The target is a pyridoxamine 5'-phosphate oxidase N-terminal domain-containing protein from the Terrabacteria group.

Target sequence: MNESELLELLGDARVATLATIRADGRVDLVPITFAFDDRVLVTAIDHKKKSTIELKRLDNIRQFPEVTLLVDHYDDQDWKQLWWVRVRGRAKVYESGKDYERALDILSDRYSQYREIRPKGPAIVIERTEVTGWKA

Starting nanobody, numbered sequentially along the chain: QVQLQESGGGLVQAGGSLRLSCAASGYVRILFVMGWYRQAPGKEREFVAAIKVDGRTEYADSVKGRFTISRDNAKNTVYLQMNSLKPEDTAVYYCAARGFNGGEFRYWGQGTQVTVSS

Structure prediction before any mutation:
Amino acid sequence: MNESELLELLGDARVATLATIRADGRVDLVPITFAFDDRVLVTAIDHKKKSTIELKRLDNIRQFPEVTLLVDHYDDQDWKQLWWVRVRGRAKVYESGKDYERALDILSDRYSQYREIRPKGPAIVIERTEVTGWKA
Amino acid sequence: QVQLQESGGGLVQAGGSLRLSCAASGYVRILFVMGWYRQAPGKEREFVAAIKVDGRTEYADSVKGRFTISRDNAKNTVYLQMNSLKPEDTAVYYCAARGFNGGEFRYWGQGTQVTVSS
């Protein structure tokens, strides 16, 4: 599959699993809601509820910015509909500025909730370096 | 805010040709899908053609072989070359687009009239 086909599959998804690397070298996996455009994938953190898990995610990215994201699709009734997409990239954390506002615009394009209440917490912006996947 | 502006509509005799254009403004990134719908008086809006950022196309059966959609990704502009026009192609043609995140077309132009006379 070419990149455009993989991005089309990704565009149908709402939740992904994000892998970040801890300071001790272990992997953290967390579900995220996300959106993307032709260059970047973005996710936001709720500024009112910066849980320990959300703060750890930011710490992991700041010390080691290489991240991996997985989306998969399972269909119990038809295994010919199975697929997955993996995105590798380099993440940066933004809290203000042009790149922050652009990330929020990308999220608002996808989610009515963000159009109604624009996020005020940090945004994670991932420049994609690899998109790969498989479809049955 | 993304705005779509159509141009190129008009009056043409049956068998003639027109080329529609639609430019997106206010959007700093590429639109994943751009396309065209049309609505004749008293009828529901119907799909005409769409093109993805990688050049993959889809056409309504009624226009296959006569219409060609193309795009210029650098300009976020889509074109519809309409050949062998028939009176039943008379309609307001609407540009439509969406980003990468799936779902229905979110952005719509105001439309341009195409009239095909006998």

Every structure and effect described here is a model's prediction, and none has been checked by experiment.

We began in the nanobody's CDR3 with F100→Y. The phenylalanine lay against target L7 and the loop residues F36, D37 and D38. The predicted effect was neutral, so the starting design remained the current lead. Tyrosine touched the same residues, which suggests that this spot accepted the ring and had little use for an added hydroxyl.

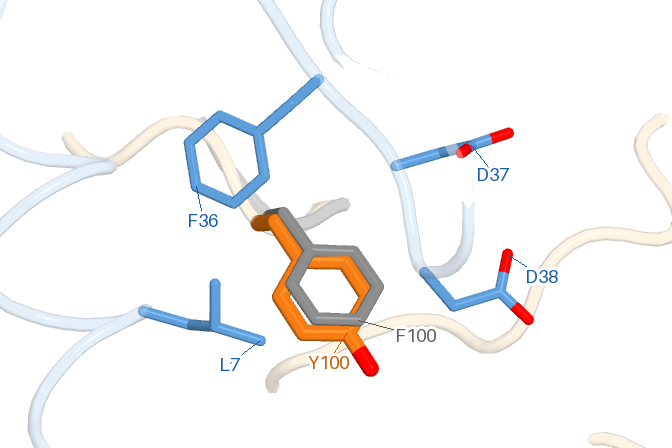
F100→Y beside target L7, F36, D37 and D38, with the old side chain in gray, the new one in orange and target residues in blue. Each close-up shows one of several predicted models, with close polar atoms joined by dashes; the description keeps to bonds found in a majority of the models.

Next came D54→N in CDR2, where the aspartate rested on target S4 and hydrogen-bonded to it. This candidate ranked far worse. The model could no longer place the nanobody with confidence. Asparagine is close to aspartate in size and can also form hydrogen bonds, so the old contacts do not explain such a drop.

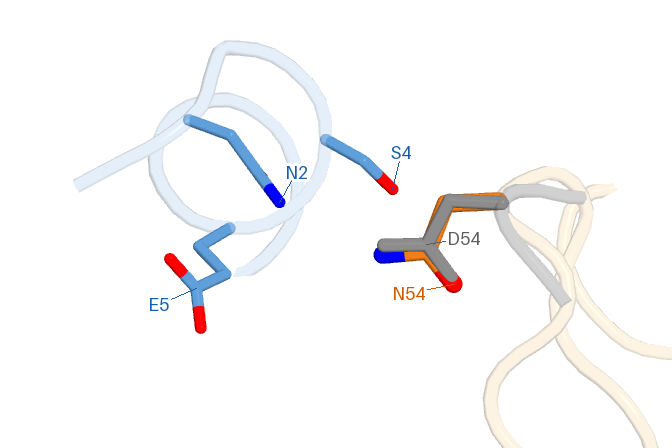
D54→N laid onto the earlier pose, near target N2, S4 and E5.

D54→G removed that same side chain, the partner of target S4, altogether. The result was a predicted gain, and this became the current lead. The pose shifted, and the glycine backbone hydrogen-bonded to target E8. Nanobody K52 moved its salt bridge from target E8 to D12, while nanobody F32 and V53 gained contact with target G11 and L7, respectively. Having no side chain probably let CDR2 settle closer to the helix.

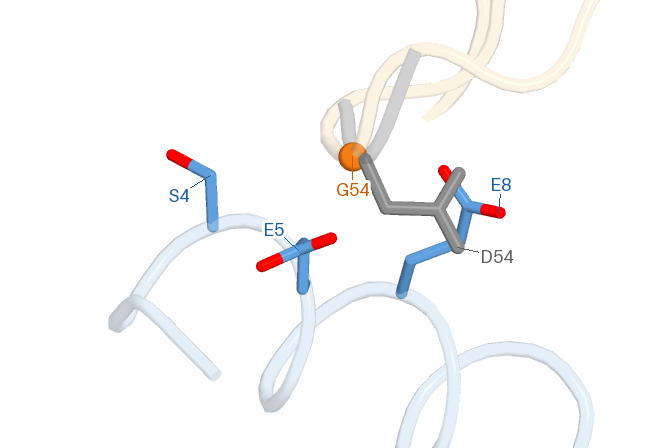
D54→G near target S4, E5 and E8, with the old binder laid onto the new pose.

Back in CDR3, N101→V replaced an asparagine that now leaned on target D109. It was predicted to improve binding and was carried forward. Valine touched target D37 as well as D109, and the backbone of nanobody G102 gained a hydrogen bond to D109. The branched side chain may have filled the space between the target's loop and helix more snugly.

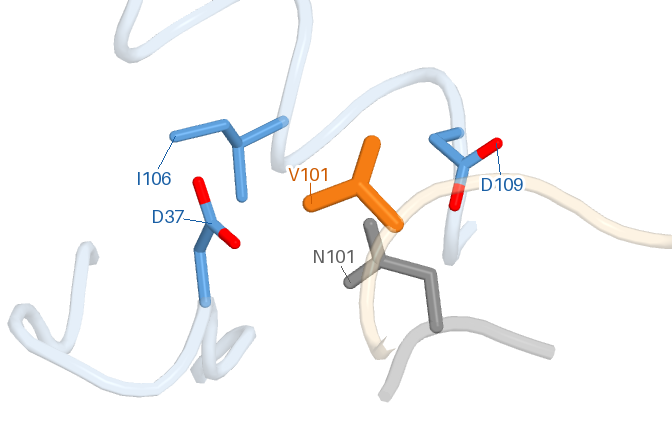
N101→V near target D37, I106 and D109, with the old binder laid onto the new pose.

In CDR1, F32→H changed a ring that covered target E8 and G11. By the model, this candidate was much less likely to bind. Histidine touched target G11 and D12 and hydrogen-bonded to D12 and the backbone of E8, while nanobody G102 lost its bond to target D109. Glycine leaves a flat patch on a helix, and new polar bonds apparently could not replace a large nonpolar ring lying over it.

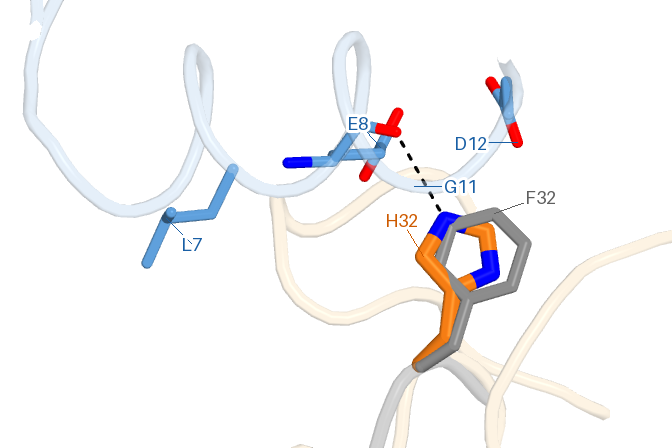
F32→H near target L7, E8, G11 and D12, with the old binder laid onto the new pose.

Nearby, I30→W replaced an isoleucine that only grazed target S4. The predicted effect was strongly negative. No reliable pose emerged, so we had no new contacts to read. Tryptophan may have been too bulky for the shape of CDR1, even at a position that did little against the target.

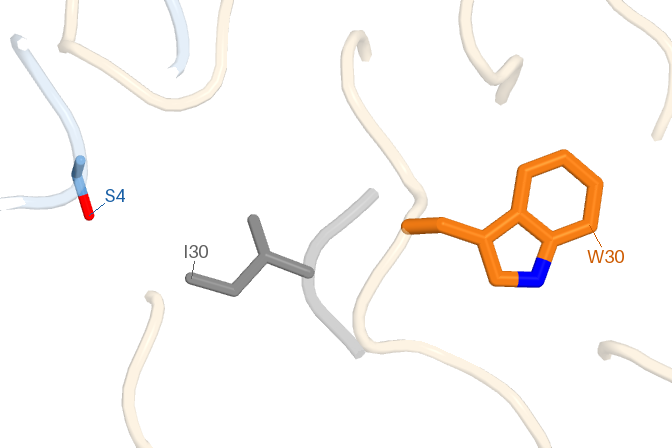
I30→W laid onto the earlier pose, near target S4.

V28→T altered a CDR1 residue with no consistent contact with the target. The ranking was essentially unchanged, and the current lead stayed. Threonine also stayed clear of the target, and its similar branched shape probably left the loop undisturbed.

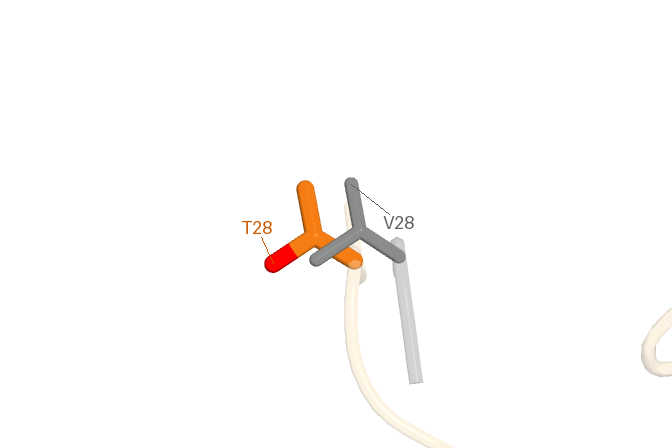
V28→T, with no target residue close enough to be drawn.

The next candidate spanned all three CDRs, with R29→H + F32→L + V53→Q + G102→Y. Nanobody R29 brushed target D38, F32 covered target E8 and G11, V53 sat against target S4, L7 and E8, and the G102 backbone bonded to target D109. Together they brought a large predicted loss. The model found no convincing placement. Losing the ring at position 32 is a plausible contributor, but we could not separate the four replacements.

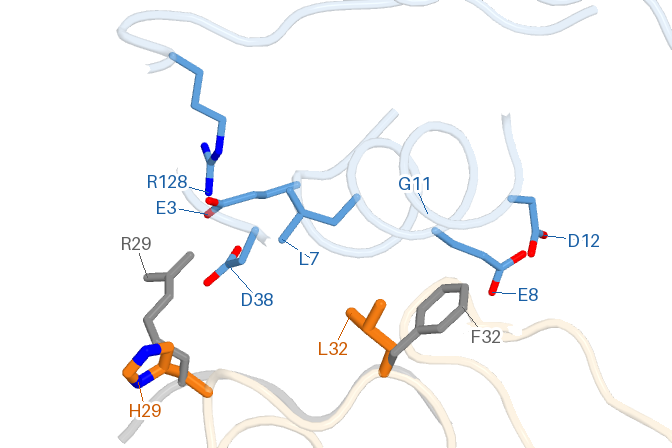
R29→H and F32→L laid onto the earlier pose, near target residues including L7, E8, G11, D12 and D38.

We then had V28→T + V33→A + R56→T + V101→N. The two CDR1 valines made no lasting target contact. In CDR2, R56 lay against target E8, with a salt bridge and a backbone hydrogen bond to it, and in CDR3, V101 touched target D37 and D109. This candidate ranked better and became the current lead, with all four replacements.

Nanobody T28 and A33 stayed off the target, T56 hydrogen-bonded to target E8, and the restored N101 touched target D109. Nanobody R29 gained contact with target D38, while G102 lost its bond to target D109. V28→T alone had been neutral and valine had earlier beaten asparagine at 101, so positions 33 and 56 are reasonable suspects, but neither was isolated.

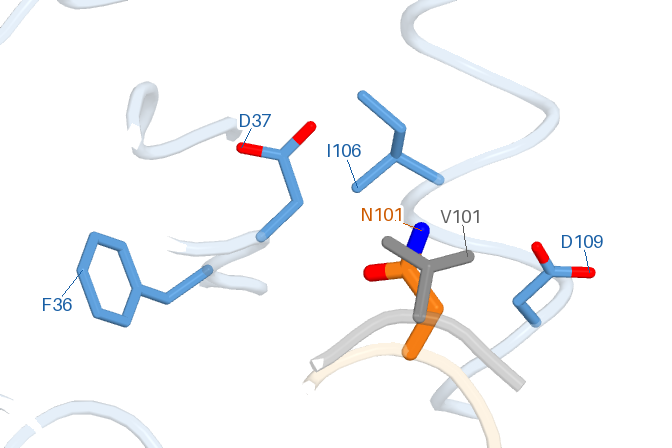
V101→N near target F36, D37, I106 and D109.

T56→L exchanged the threonine that hydrogen-bonded to target E8 for a nonpolar residue. It was predicted to impair binding and was set aside. Leucine bonded to E8 only through its backbone. A carboxylate probably prefers a neighbour whose side chain can donate a hydrogen bond, as threonine and arginine both can.

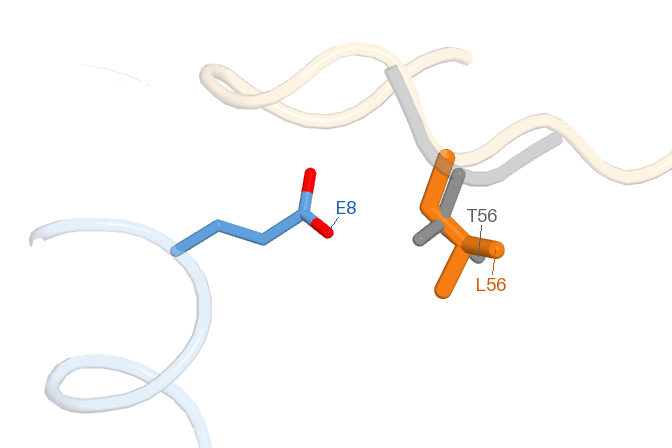
T56→L beside target E8.

Also in CDR2, K52→R changed the lysine that lay along target E8 and formed a salt bridge with D12. The model showed a large predicted loss. Yet arginine kept both interactions, while nanobody F100 lost touch with target G11 and N101 gained contact with target R110. The broader guanidinium group may have nudged neighbouring residues, but the contacts hardly account for the size of the effect.

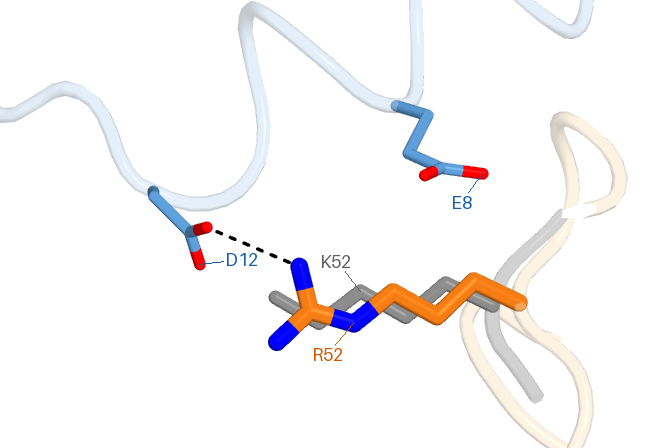
K52→R beside target E8 and D12.

With F100→L we returned to the CDR3 ring, which by now spanned target L7, G11, F36, D37 and D38. This candidate was less likely to bind, by the model. Leucine kept the loop contacts but no longer reached L7 or G11 on the helix, although nanobody N101 gained a hydrogen bond to the backbone of target F36. Since tyrosine had been tolerated, an aromatic ring seemed necessary to bridge helix and loop.

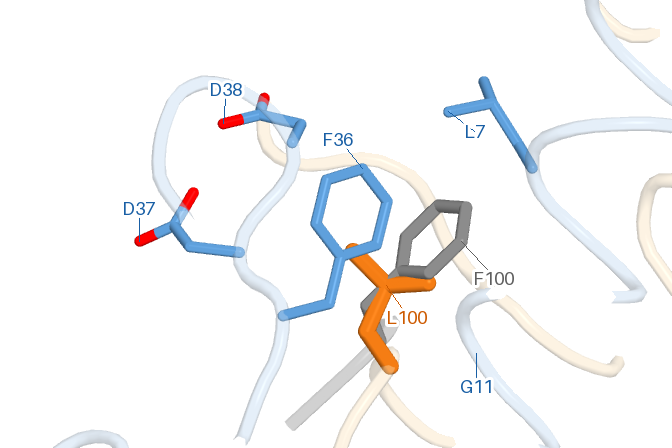
F100→L among target L7, G11, F36, D37 and D38.

R29→Y, in CDR1, replaced an arginine that formed a salt bridge with target D37 and hydrogen-bonded to its backbone. The arginine also rested on target D38, close to the like charge of target R39. The predicted effect was negative. Tyrosine kept only the contact with D38, and nanobody F100 lost touch with target D37. A stiff, bulky ring may have sat awkwardly against this loop.

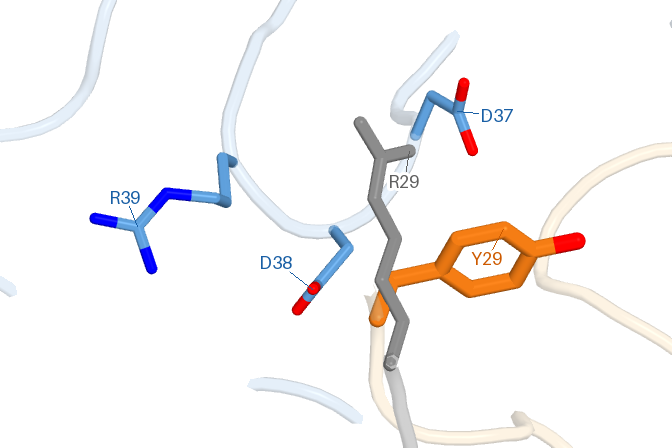
R29→Y beside target D37, D38 and R39.

Another candidate combined R29→K + I30→N + K52→E + V53→N. In CDR1, R29 engaged target D37 and D38, and I30 just reached D38. In CDR2, K52 lay on target E8 and paired with D12, and V53 touched target S4 and E8. The combination ranked far worse. Its pose was too uncertain to interpret. A glutamate facing E8 and D12 would be expected to repel them, though the other replacements may have shared the cost.

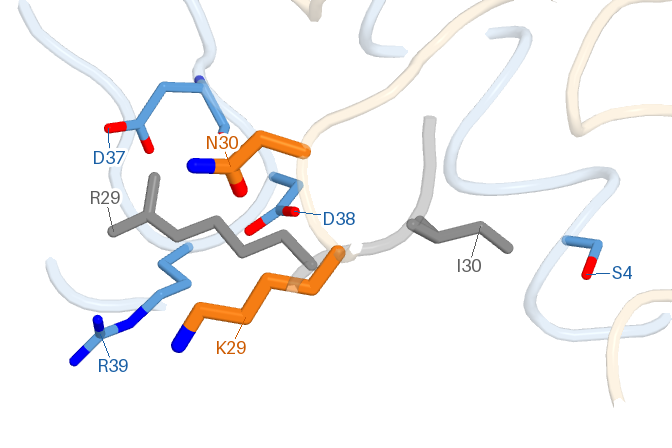
R29→K and I30→N laid onto the earlier pose, near target S4, D37, D38 and R39.

G54→Y put a large side chain where the CDR2 glycine had bonded to target E8 through its backbone. It was predicted to impair binding severely. Tyrosine kept that bond, touched target S4, L7 and E8, and hydrogen-bonded to target D38. But the pose shifted: nanobody V53 left target E8, and nanobody R29 left target D38 and paired with target D109. Making room for the ring probably cost more than its contacts returned.

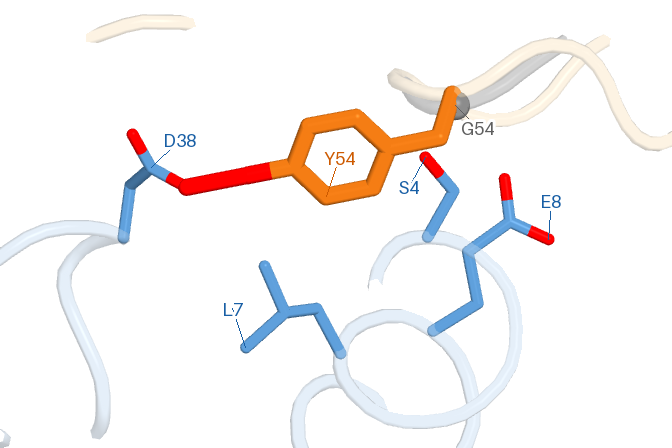
G54→Y near target S4, L7, E8 and D38, with the old binder laid onto the new pose.

F32→D placed a negative charge where the CDR1 ring covered target E8 and G11. Here the predicted effect was strongly negative. Aspartate made no stable contact with the target, and nanobody F100 lost its hold on target D37 and D38. As with histidine, the nonpolar cover was gone, and nearby target E8 and D12 probably repelled the new charge too.

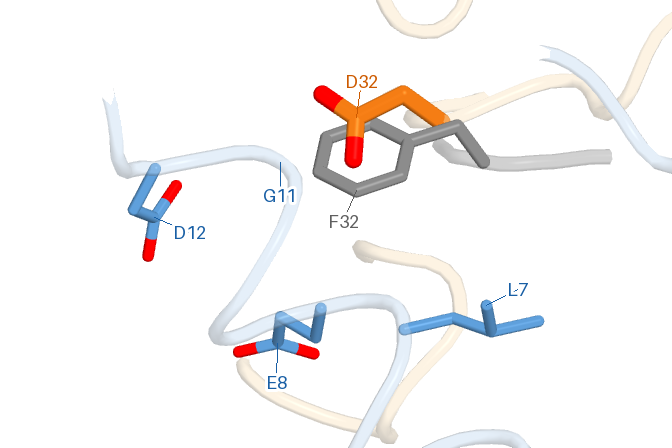
F32→D near target L7, E8, G11 and D12.

R29→N removed the CDR1 arginine that bonded to target D37 and rested on D38 near R39. This candidate ranked about level with the current lead, which stayed in place. Asparagine kept only the contact with D38, just as tyrosine had. The salt bridge therefore seemed dispensable, perhaps because repulsion from target R39 offset it, and tyrosine's loss more likely came from its bulk.

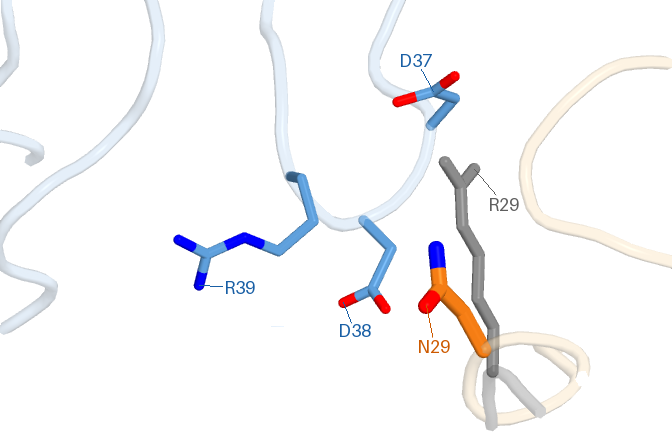
R29→N beside target D37, D38 and R39.

The best design overall carried V28→T + V33→A + D54→G + R56→T, with position 101 back at its original asparagine. It ranked far better than the start, and the model was confident in its interface.

Final sequence: QVQLQESGGGLVQAGGSLRLSCAASGYTRILFAMGWYRQAPGKEREFVAAIKVGGTTEYADSVKGRFTISRDNAKNTVYLQMNSLKPEDTAVYYCAARGFNGGEFRYWGQGTQVTVSS

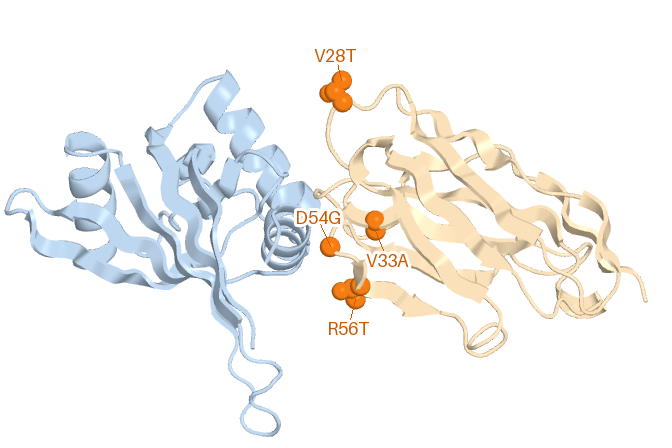
The final complex, with the target in pale blue, the nanobody in pale orange and side chains that differ from the start as orange spheres.

So what did this target want? The predictions favored covering its acidic helix from S4 to D12 and the neighbouring loop from F36 to D38. Two nanobody rings appeared central: phenylalanine at 32 over target E8 and G11, and an aromatic at 100 bridging helix and loop. In CDR2 they favored lysine at 52 for target D12, glycine at 54, and a hydrogen-bond donor such as threonine at 56. Nanobody G54, G55 and T56 all bonded to target E8, while V53 rested on target S4 and E8 and framework N73 bonded to S4. Position 29 accepted arginine or asparagine, and position 101 met target D109 as either valine or asparagine.

The predictions argued against polar or acidic residues at 32, any of the side chains tried at 54, bulky rings at 29 or 30, leucine at 56 or 100, and even arginine at 52. Extra contacts alone did not make a design rank better, and the model seemed to prefer a close fit that left both rings seated.